Client: The target is a bacterial VRR-NUC domain-containing protein, possibly just one domain of it, and the binder is a nanobody.

Target sequence: MSLEKALEKRLTNEVKKMKGLALKFWCVSFTGFPDRVVLIPLGKIFFIEFKDTGKKLSKRQELVHKLLIKLGFQVWVIDTQELLTGFLNAAKG

Starting nanobody: QVQLQESGGGLVQPGGSLRLSCAASGFTVRTYTMGWFRQAPGKEREFVAASFAAVGITNYADSVKGRFTISTDNAKNTVYLQMNSLNSGDTAVYYCAASRSFSRDLSEDFLYAYWGQGTQVTVSS

This is the structural model for those sequences.
């Protein structure tokens, strides 16, 4: 199982334990959007970008991440199990 | 209300040391990305150091590696920048910054939504 598939499976399972949804997100006509949206009770929303080790964001992805952060949303780039643990702990709090 | 308050700036001789503090309220520094930036007169703001303490990630600008250390005191909800072997190139206003988001390139200023007012560090003979 690839690192990205393992991270995605773990994210989905752990978010479900929080009574939330981890959804694959695809936006018609708006490229570079994060590929996962995490929804957790009390209206919490997080955008997740999974990356394989050593891969960088494209310039389009950087612009979209900047926009989302300026709008007040959390965006997380996750490329290790340790970072996913860090995200899950932050999301609980 | 997220607030960041820097302190500890001042005048110091070349080769000296100074510790900056960034007291945070409205969030827990352990689970945020915390950064230090600086801006000298007439120059663009530049990255100094950053940490994501919950996972133990730190990053430093090349110009400060080995001389500066970022750390956190979770009980005081405070981030520190220990600055050793200071030289005239370190003269700047130093800013504490915070983000709820994470990226591997912690040096990008767009990552940080919250900024302190800054504290002046002056290195002169």
């Amino acid at each position: 199982m690839s690192l990205e598939k393992a991270l995605e499976k773990r994210l989905t399972n752990e978010v479900k334990k929080m009574k939330g949804l981890a959804l694959k997100f695809w936006c018609v006509s708006f490229t570079g959007f994060p590929d996962r949206v995490v929804l957790i009770p009390l209206g919490k929303i997080f955008f997740i970008e999974f990356k394989d080790t050593g891969k960088k964001l494209s310039k389009r992805q950087e612009l979209v991440h900047k926009l989302l952060i300026k709008l007040g949303f959390q965006v997380w780039v996750i490329d290790t199990q340790e970072l996913l643990t860090g995200f899950l702990n932050a999301a609980k709090g | 209300q997220v607030q960041l308050q820097e302190s500890g700036g001042g005048l110091v001789q070349p080769g000296g040391s100074l510790r900056l503090s960034c007291a945070a309220s409205g969030f827990t520094v352990r689970t945020y990305t915390m950064g230090w930036f600086r801006q000298a007169p007439g120059k663009e703001r530049e990255f100094v150091a950053a940490s994501f303490a919950a996972v133990g990630i730190t990053n430093y600008a090349d110009s400060v590696k080995g001389r500066f250390t970022i750390s956190t005191d979770n009980a005081k909800n405070t981030v520190y920048l220990q600055m050793n072997s200071l030289n005239s190139g370190d003269t700047a206003v130093y800013y504490c910054a915070a983000s709820r988001s994470f990226s591997r390139d912690l040096s990008e200023d767009f990552l940080y939504a919250y900024w302190g007012q800054g504290t002046q560090v002056t290195v002169s003979s």

Where do they meet?

Consultant: The site includes a target helix carrying K66 and I69, the strand from V75 to V77, and nearby D79 and L83. The binder reaches it mainly through CDR3, with support from CDR2. Numbering is sequential along each chain, not an antibody scheme. All structures and binding effects here are model predictions, with no assay behind them.

Client: In the binder's CDR3, S101 rests against target I69 and V75 and hydrogen-bonds to the V75 backbone. What does S101Y do?

Consultant: It is expected to help, and becomes the running best. Tyrosine hydrogen-bonds to target H65 and lies against H65, I69, V75 and V77. Its ring probably fills a largely hydrophobic space between helix and strand, although neighboring contacts also shift.

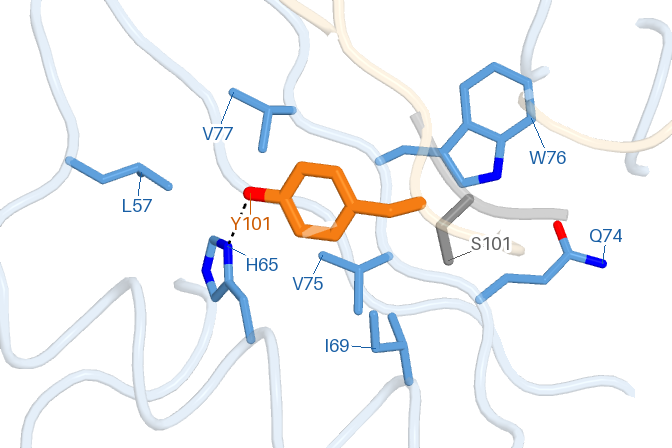
S101Y near target H65, I69, V75 and V77, with the old side chain gray, the new one orange and target residues blue. Each close-up shows one of several predicted models, with close polar atoms joined by dashes; the description keeps to bonds found in a majority of the models.

Client: What if Y101L replaces that ring between helix and strand?

Consultant: That is expected to hurt badly. No reliable bound arrangement emerges, which suggests that hydrophobicity alone cannot substitute for tyrosine's shape and reach.

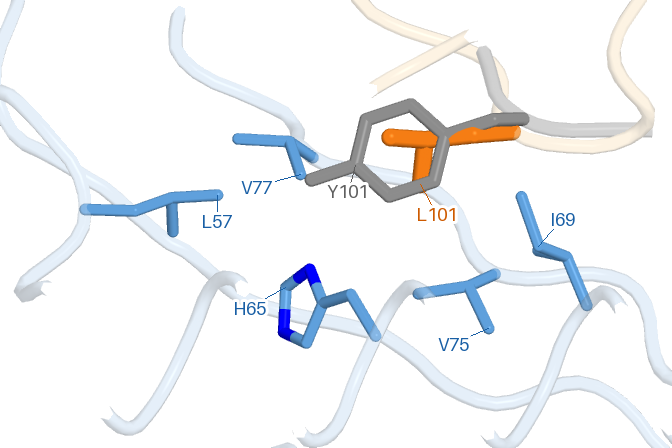
Y101L beside target H65, I69, V75 and V77.

Client: And Y101D, at the same contact with H65 and its neighbors?

Consultant: This too is expected to hurt greatly, and the binder cannot be placed with confidence. A short, charged side chain probably suits the nonpolar surroundings poorly.

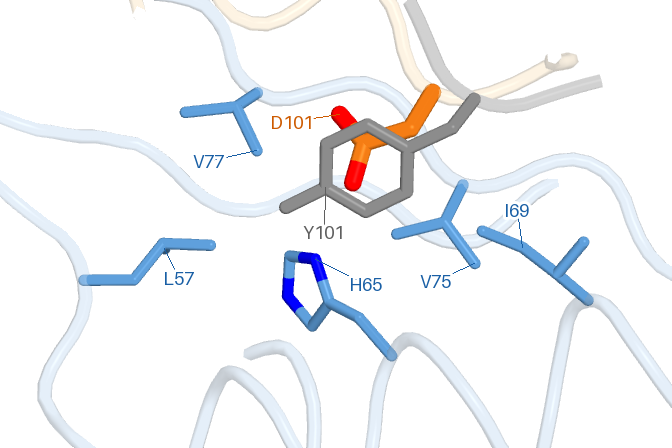
Y101D with target H65, I69, V75 and V77.

Client: Binder R100 touches target Q74 and pairs backbones with V75, while binder A113 only grazes I69. How does R100L/A113L fare?

Consultant: The pair is expected to help and joins Y101 in the running best. L100 keeps the backbone pairing and nestles against I69, G72, F73 and Q74, while L113 meets I69 and K70. Fuller nonpolar coverage around I69 is a plausible reason, but neither replacement can be credited alone.

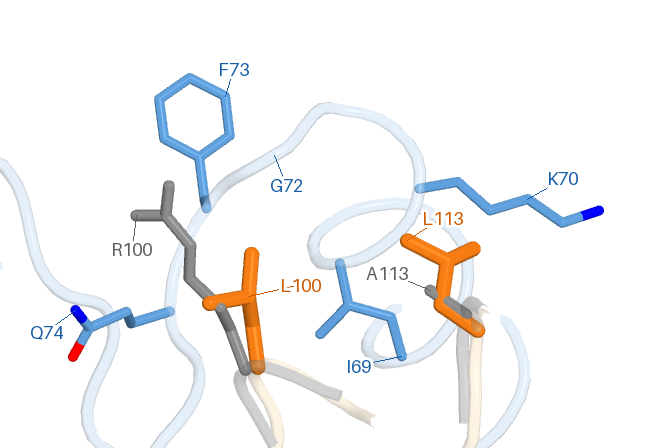
R100L/A113L around target I69, K70, G72, F73 and Q74.

Client: Binder R104 forms a salt bridge with target D79. What about R104Q?

Consultant: It is expected to make little difference, so R104 stays. Glutamine hydrogen-bonds to target T80 instead, perhaps offsetting the lost bridge.

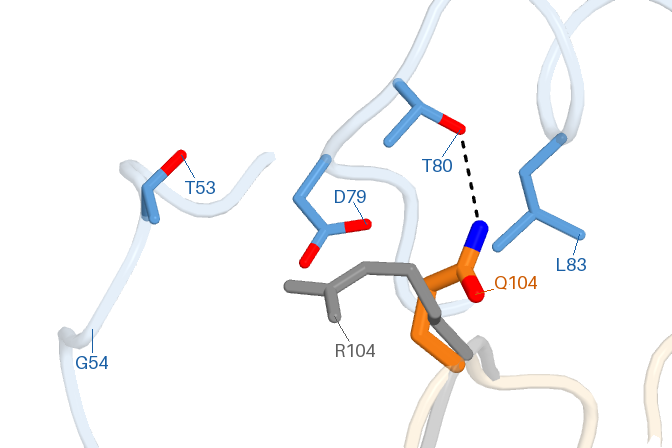
R104Q near target D79 and T80.

Client: With binder Y101 bonded to H65 and binder L113 against I69 and K70, what follows from Y101E/L113F?

Consultant: The variant is expected to hurt substantially. E101 keeps a hydrogen bond to H65 but loses V77, and F113 keeps K70 but loses I69. Either loss may matter, and the H65 bond is apparently not enough to compensate.

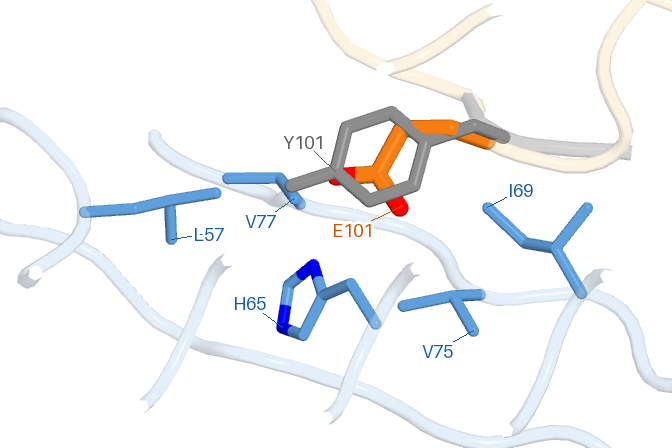
The Y101E replacement beside target H65, I69, V75 and V77.

Client: Binder L100 covers I69 and G72 through Q74, and pairs with the V75 backbone. Does L100Y change things?

Consultant: It is expected to hurt. Tyrosine touches the same patch and hydrogen-bonds to the I69 backbone, but the V75 pairing disappears, as does binder V55's contact with W76. The larger ring may nudge the loop off the strand.

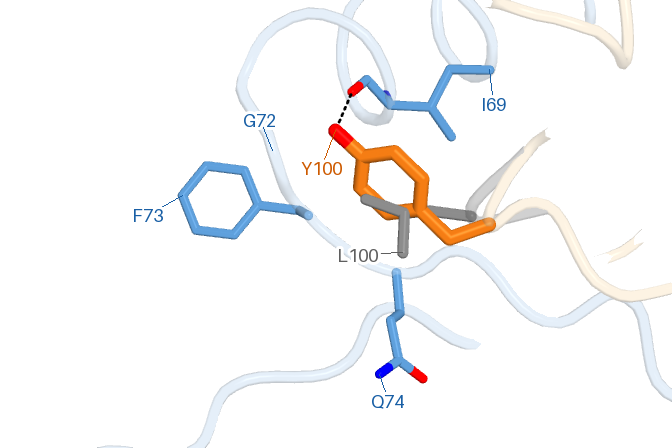
L100Y against target I69, G72, F73 and Q74.

Client: Binder F102 lies on Q74 and W76 and pairs backbones with V75 and V77, while binder L111 brushes I69. What of F102Q/L111Y?

Consultant: Together they are expected to hurt severely. Q102 retains the pairing and W76 but loses Q74, and Y111 settles on I69. Binder V55 also leaves W76, and binder F110 leaves E62. Losing the ring beside W76 may be costly, though the two effects cannot be separated.

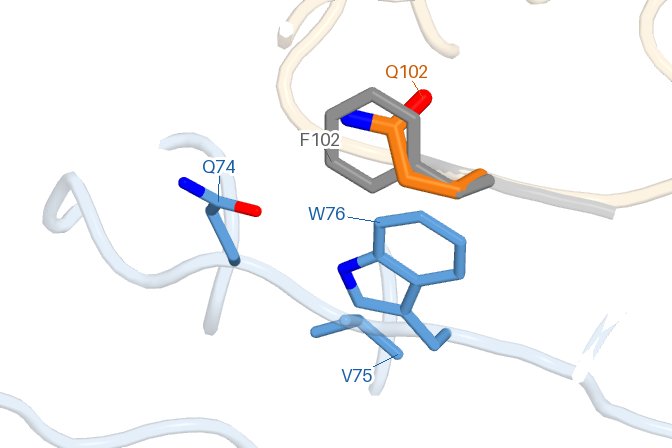
The F102Q replacement near target Q74, V75 and W76.

Client: Binder S103 hardly reaches V77 and L83. What happens with S103P?

Consultant: It is expected to hurt a great deal. Proline gains contact with V77, while binder L100 loses F73. Those small changes hardly explain it, but proline's rigid backbone may strain the segment next to the strand pairing.

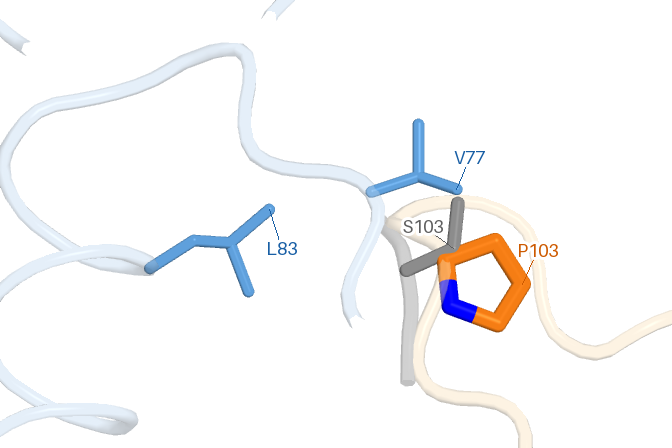
S103P beside target V77 and L83.

Client: Y101G/S103G replaces both the ring between helix and strand and that lightly touching serine. How does it do?

Consultant: This variant is expected to hurt. Both glycines only skim the target, although binder R104 gains backbone bonds to K55 and V77. Lost packing and a looser loop probably outweigh those gains.

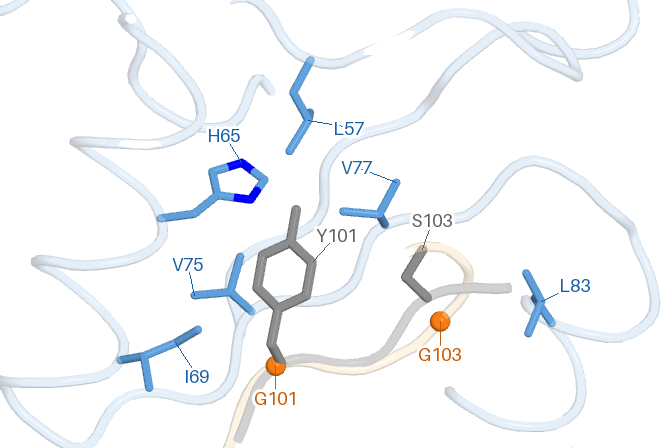
Y101G/S103G near target H65, I69, V75, V77 and L83.

Client: In CDR2, binder I57 now has only marginal contact with L83. What about I57V?

Consultant: The expected effect is neutral, and I57 stays. Valine is just as peripheral, so there is probably little to gain or lose by trimming it.

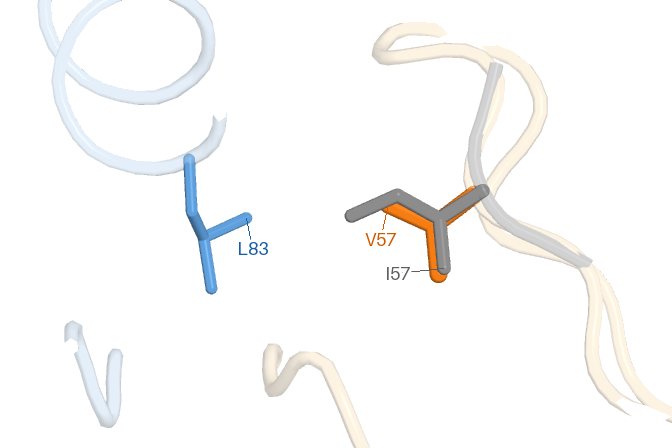
I57V near target L83.

Client: What if Y101S restores the original serine where tyrosine meets H65, I69, V75 and V77?

Consultant: That is expected to hurt sharply. Serine holds only I69, suggesting that the leucines at 100 and 113 cannot make up for the missing ring.

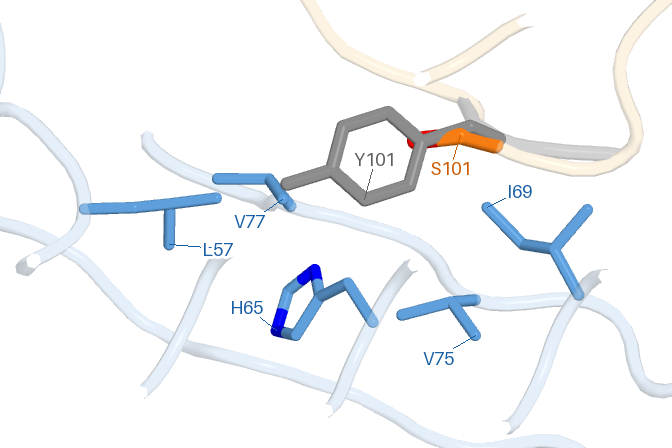
Y101S with target H65, I69, V75 and V77.

Client: How does F102L, on its own, treat the ring lying on Q74 and W76?

Consultant: It is expected to hurt. Leucine keeps the backbone pairing and W76, and exchanges Q74 for L83. A flat aromatic face probably fits this side of the strand better.

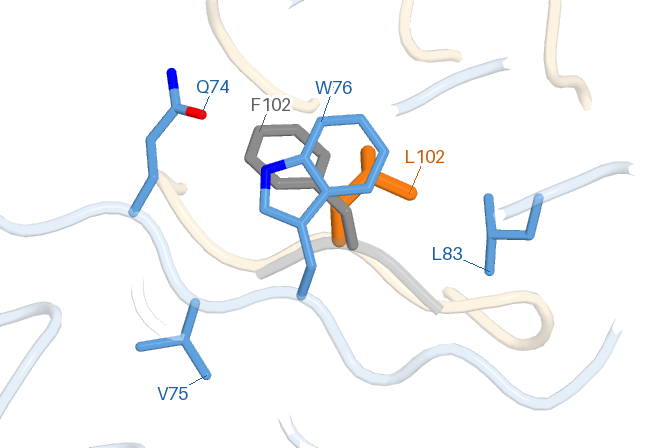
F102L beside target Q74, W76 and L83.

Client: Binder S103 skims V77 and L83, and R104 bridges to D79. What does S103R/R104L give?

Consultant: The combination is expected to hurt. R103 leans on V77 without replacing the salt bridge, and L104 scarcely meets L83. Since glutamine is tolerated at 104, the cause may be losing polar contact there altogether, or the added bulk at 103.

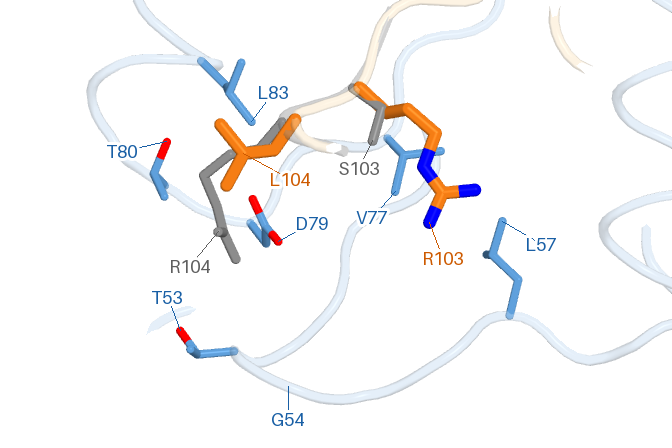
S103R/R104L around target V77, D79 and L83.

Client: And Y101D/R104K, changing both the ring on H65 and the arginine paired with D79?

Consultant: These replacements are expected to hurt. K104 preserves the salt bridge, but D101 keeps only a hydrogen bond to H65, and binder E108 comes near the like-charged target E62. Lost packing and repulsion are plausible causes. The contacts do not clearly explain why the penalty is milder than for Y101D alone.

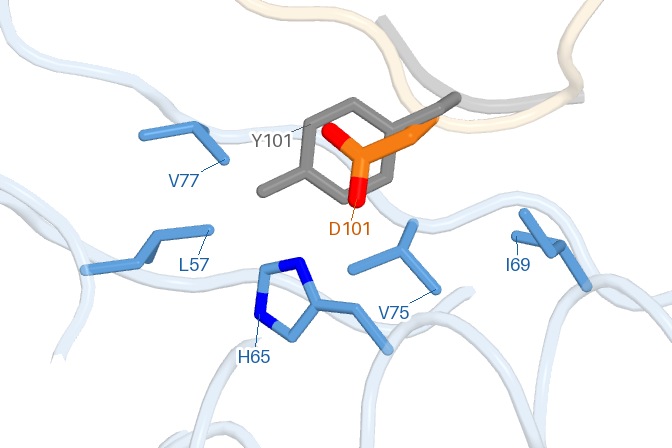
The Y101D replacement near target H65, I69, V75 and V77.

Client: Binder Y101 sits by H65 and I69, and F102 by Q74 and W76. What about Y101S/F102R?

Consultant: It is expected to hurt heavily, with no dependable model of the complex. Both rings flanking the strand are gone, but Y101S is very damaging by itself, so arginine's share is unclear.

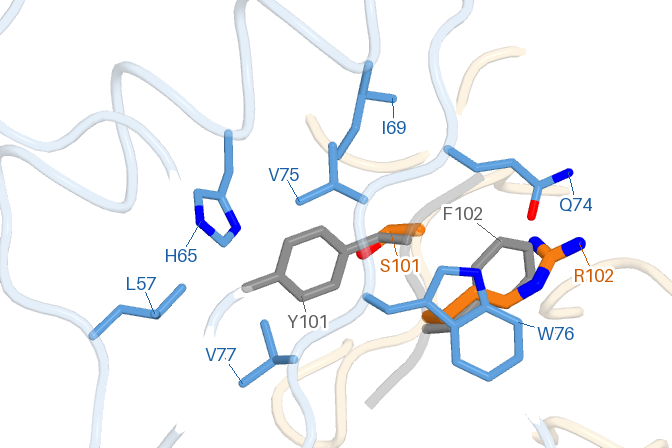
Y101S/F102R around target H65, I69, Q74 and W76.

Client: Binder L111 makes only glancing contact with I69. What does L111F do?

Consultant: It is expected to help and enters the running best. F111 rests on target E62, and binder F110 gains K66, while Y101 loses its hydrogen bond to H65. Broader packing along the helix probably outweighs that bond.

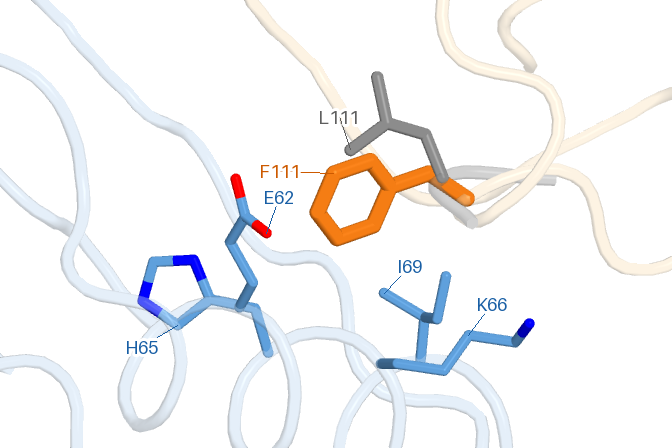
L111F beside target E62, H65, K66 and I69.

Client: Which design comes out best overall?

Consultant: The one carrying R100L/S101Y/L111F/A113L. It is predicted to bind far better than the start, with a confidently modelled interface.

Final sequence: QVQLQESGGGLVQPGGSLRLSCAASGFTVRTYTMGWFRQAPGKEREFVAASFAAVGITNYADSVKGRFTISTDNAKNTVYLQMNSLNSGDTAVYYCAASLYFSRDLSEDFFYLYWGQGTQVTVSS

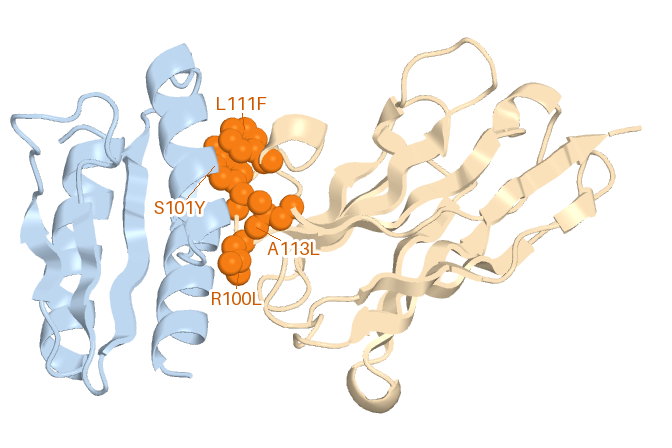
The whole final complex, with the target pale blue, the binder pale orange and side chains that differ from the start as orange spheres.

Client: So what does this target want from a binder?

Consultant: The predictions favor a CDR3 that pairs its backbone with target V75 and V77 through positions 100 and 102, with aromatic rings on either side of the strand. Binder Y101 fills the space among H65, I69, V75 and V77, where its packing seems more important than its hydrogen bond. Binder F102 covers Q74 and W76, with F52 and V55 of CDR2 also meeting W76.

Along the helix, they favor leucines at 100 and 113 around target I69, and phenylalanines at 110 and 111 against E62, with F110 also reaching K66. Position 104 accepts arginine or glutamine facing D79 or T80, and 57 accepts isoleucine or valine. They disfavor small, aliphatic or acidic residues at 101, loss of the ring at 102, tyrosine at 100 and proline at 103.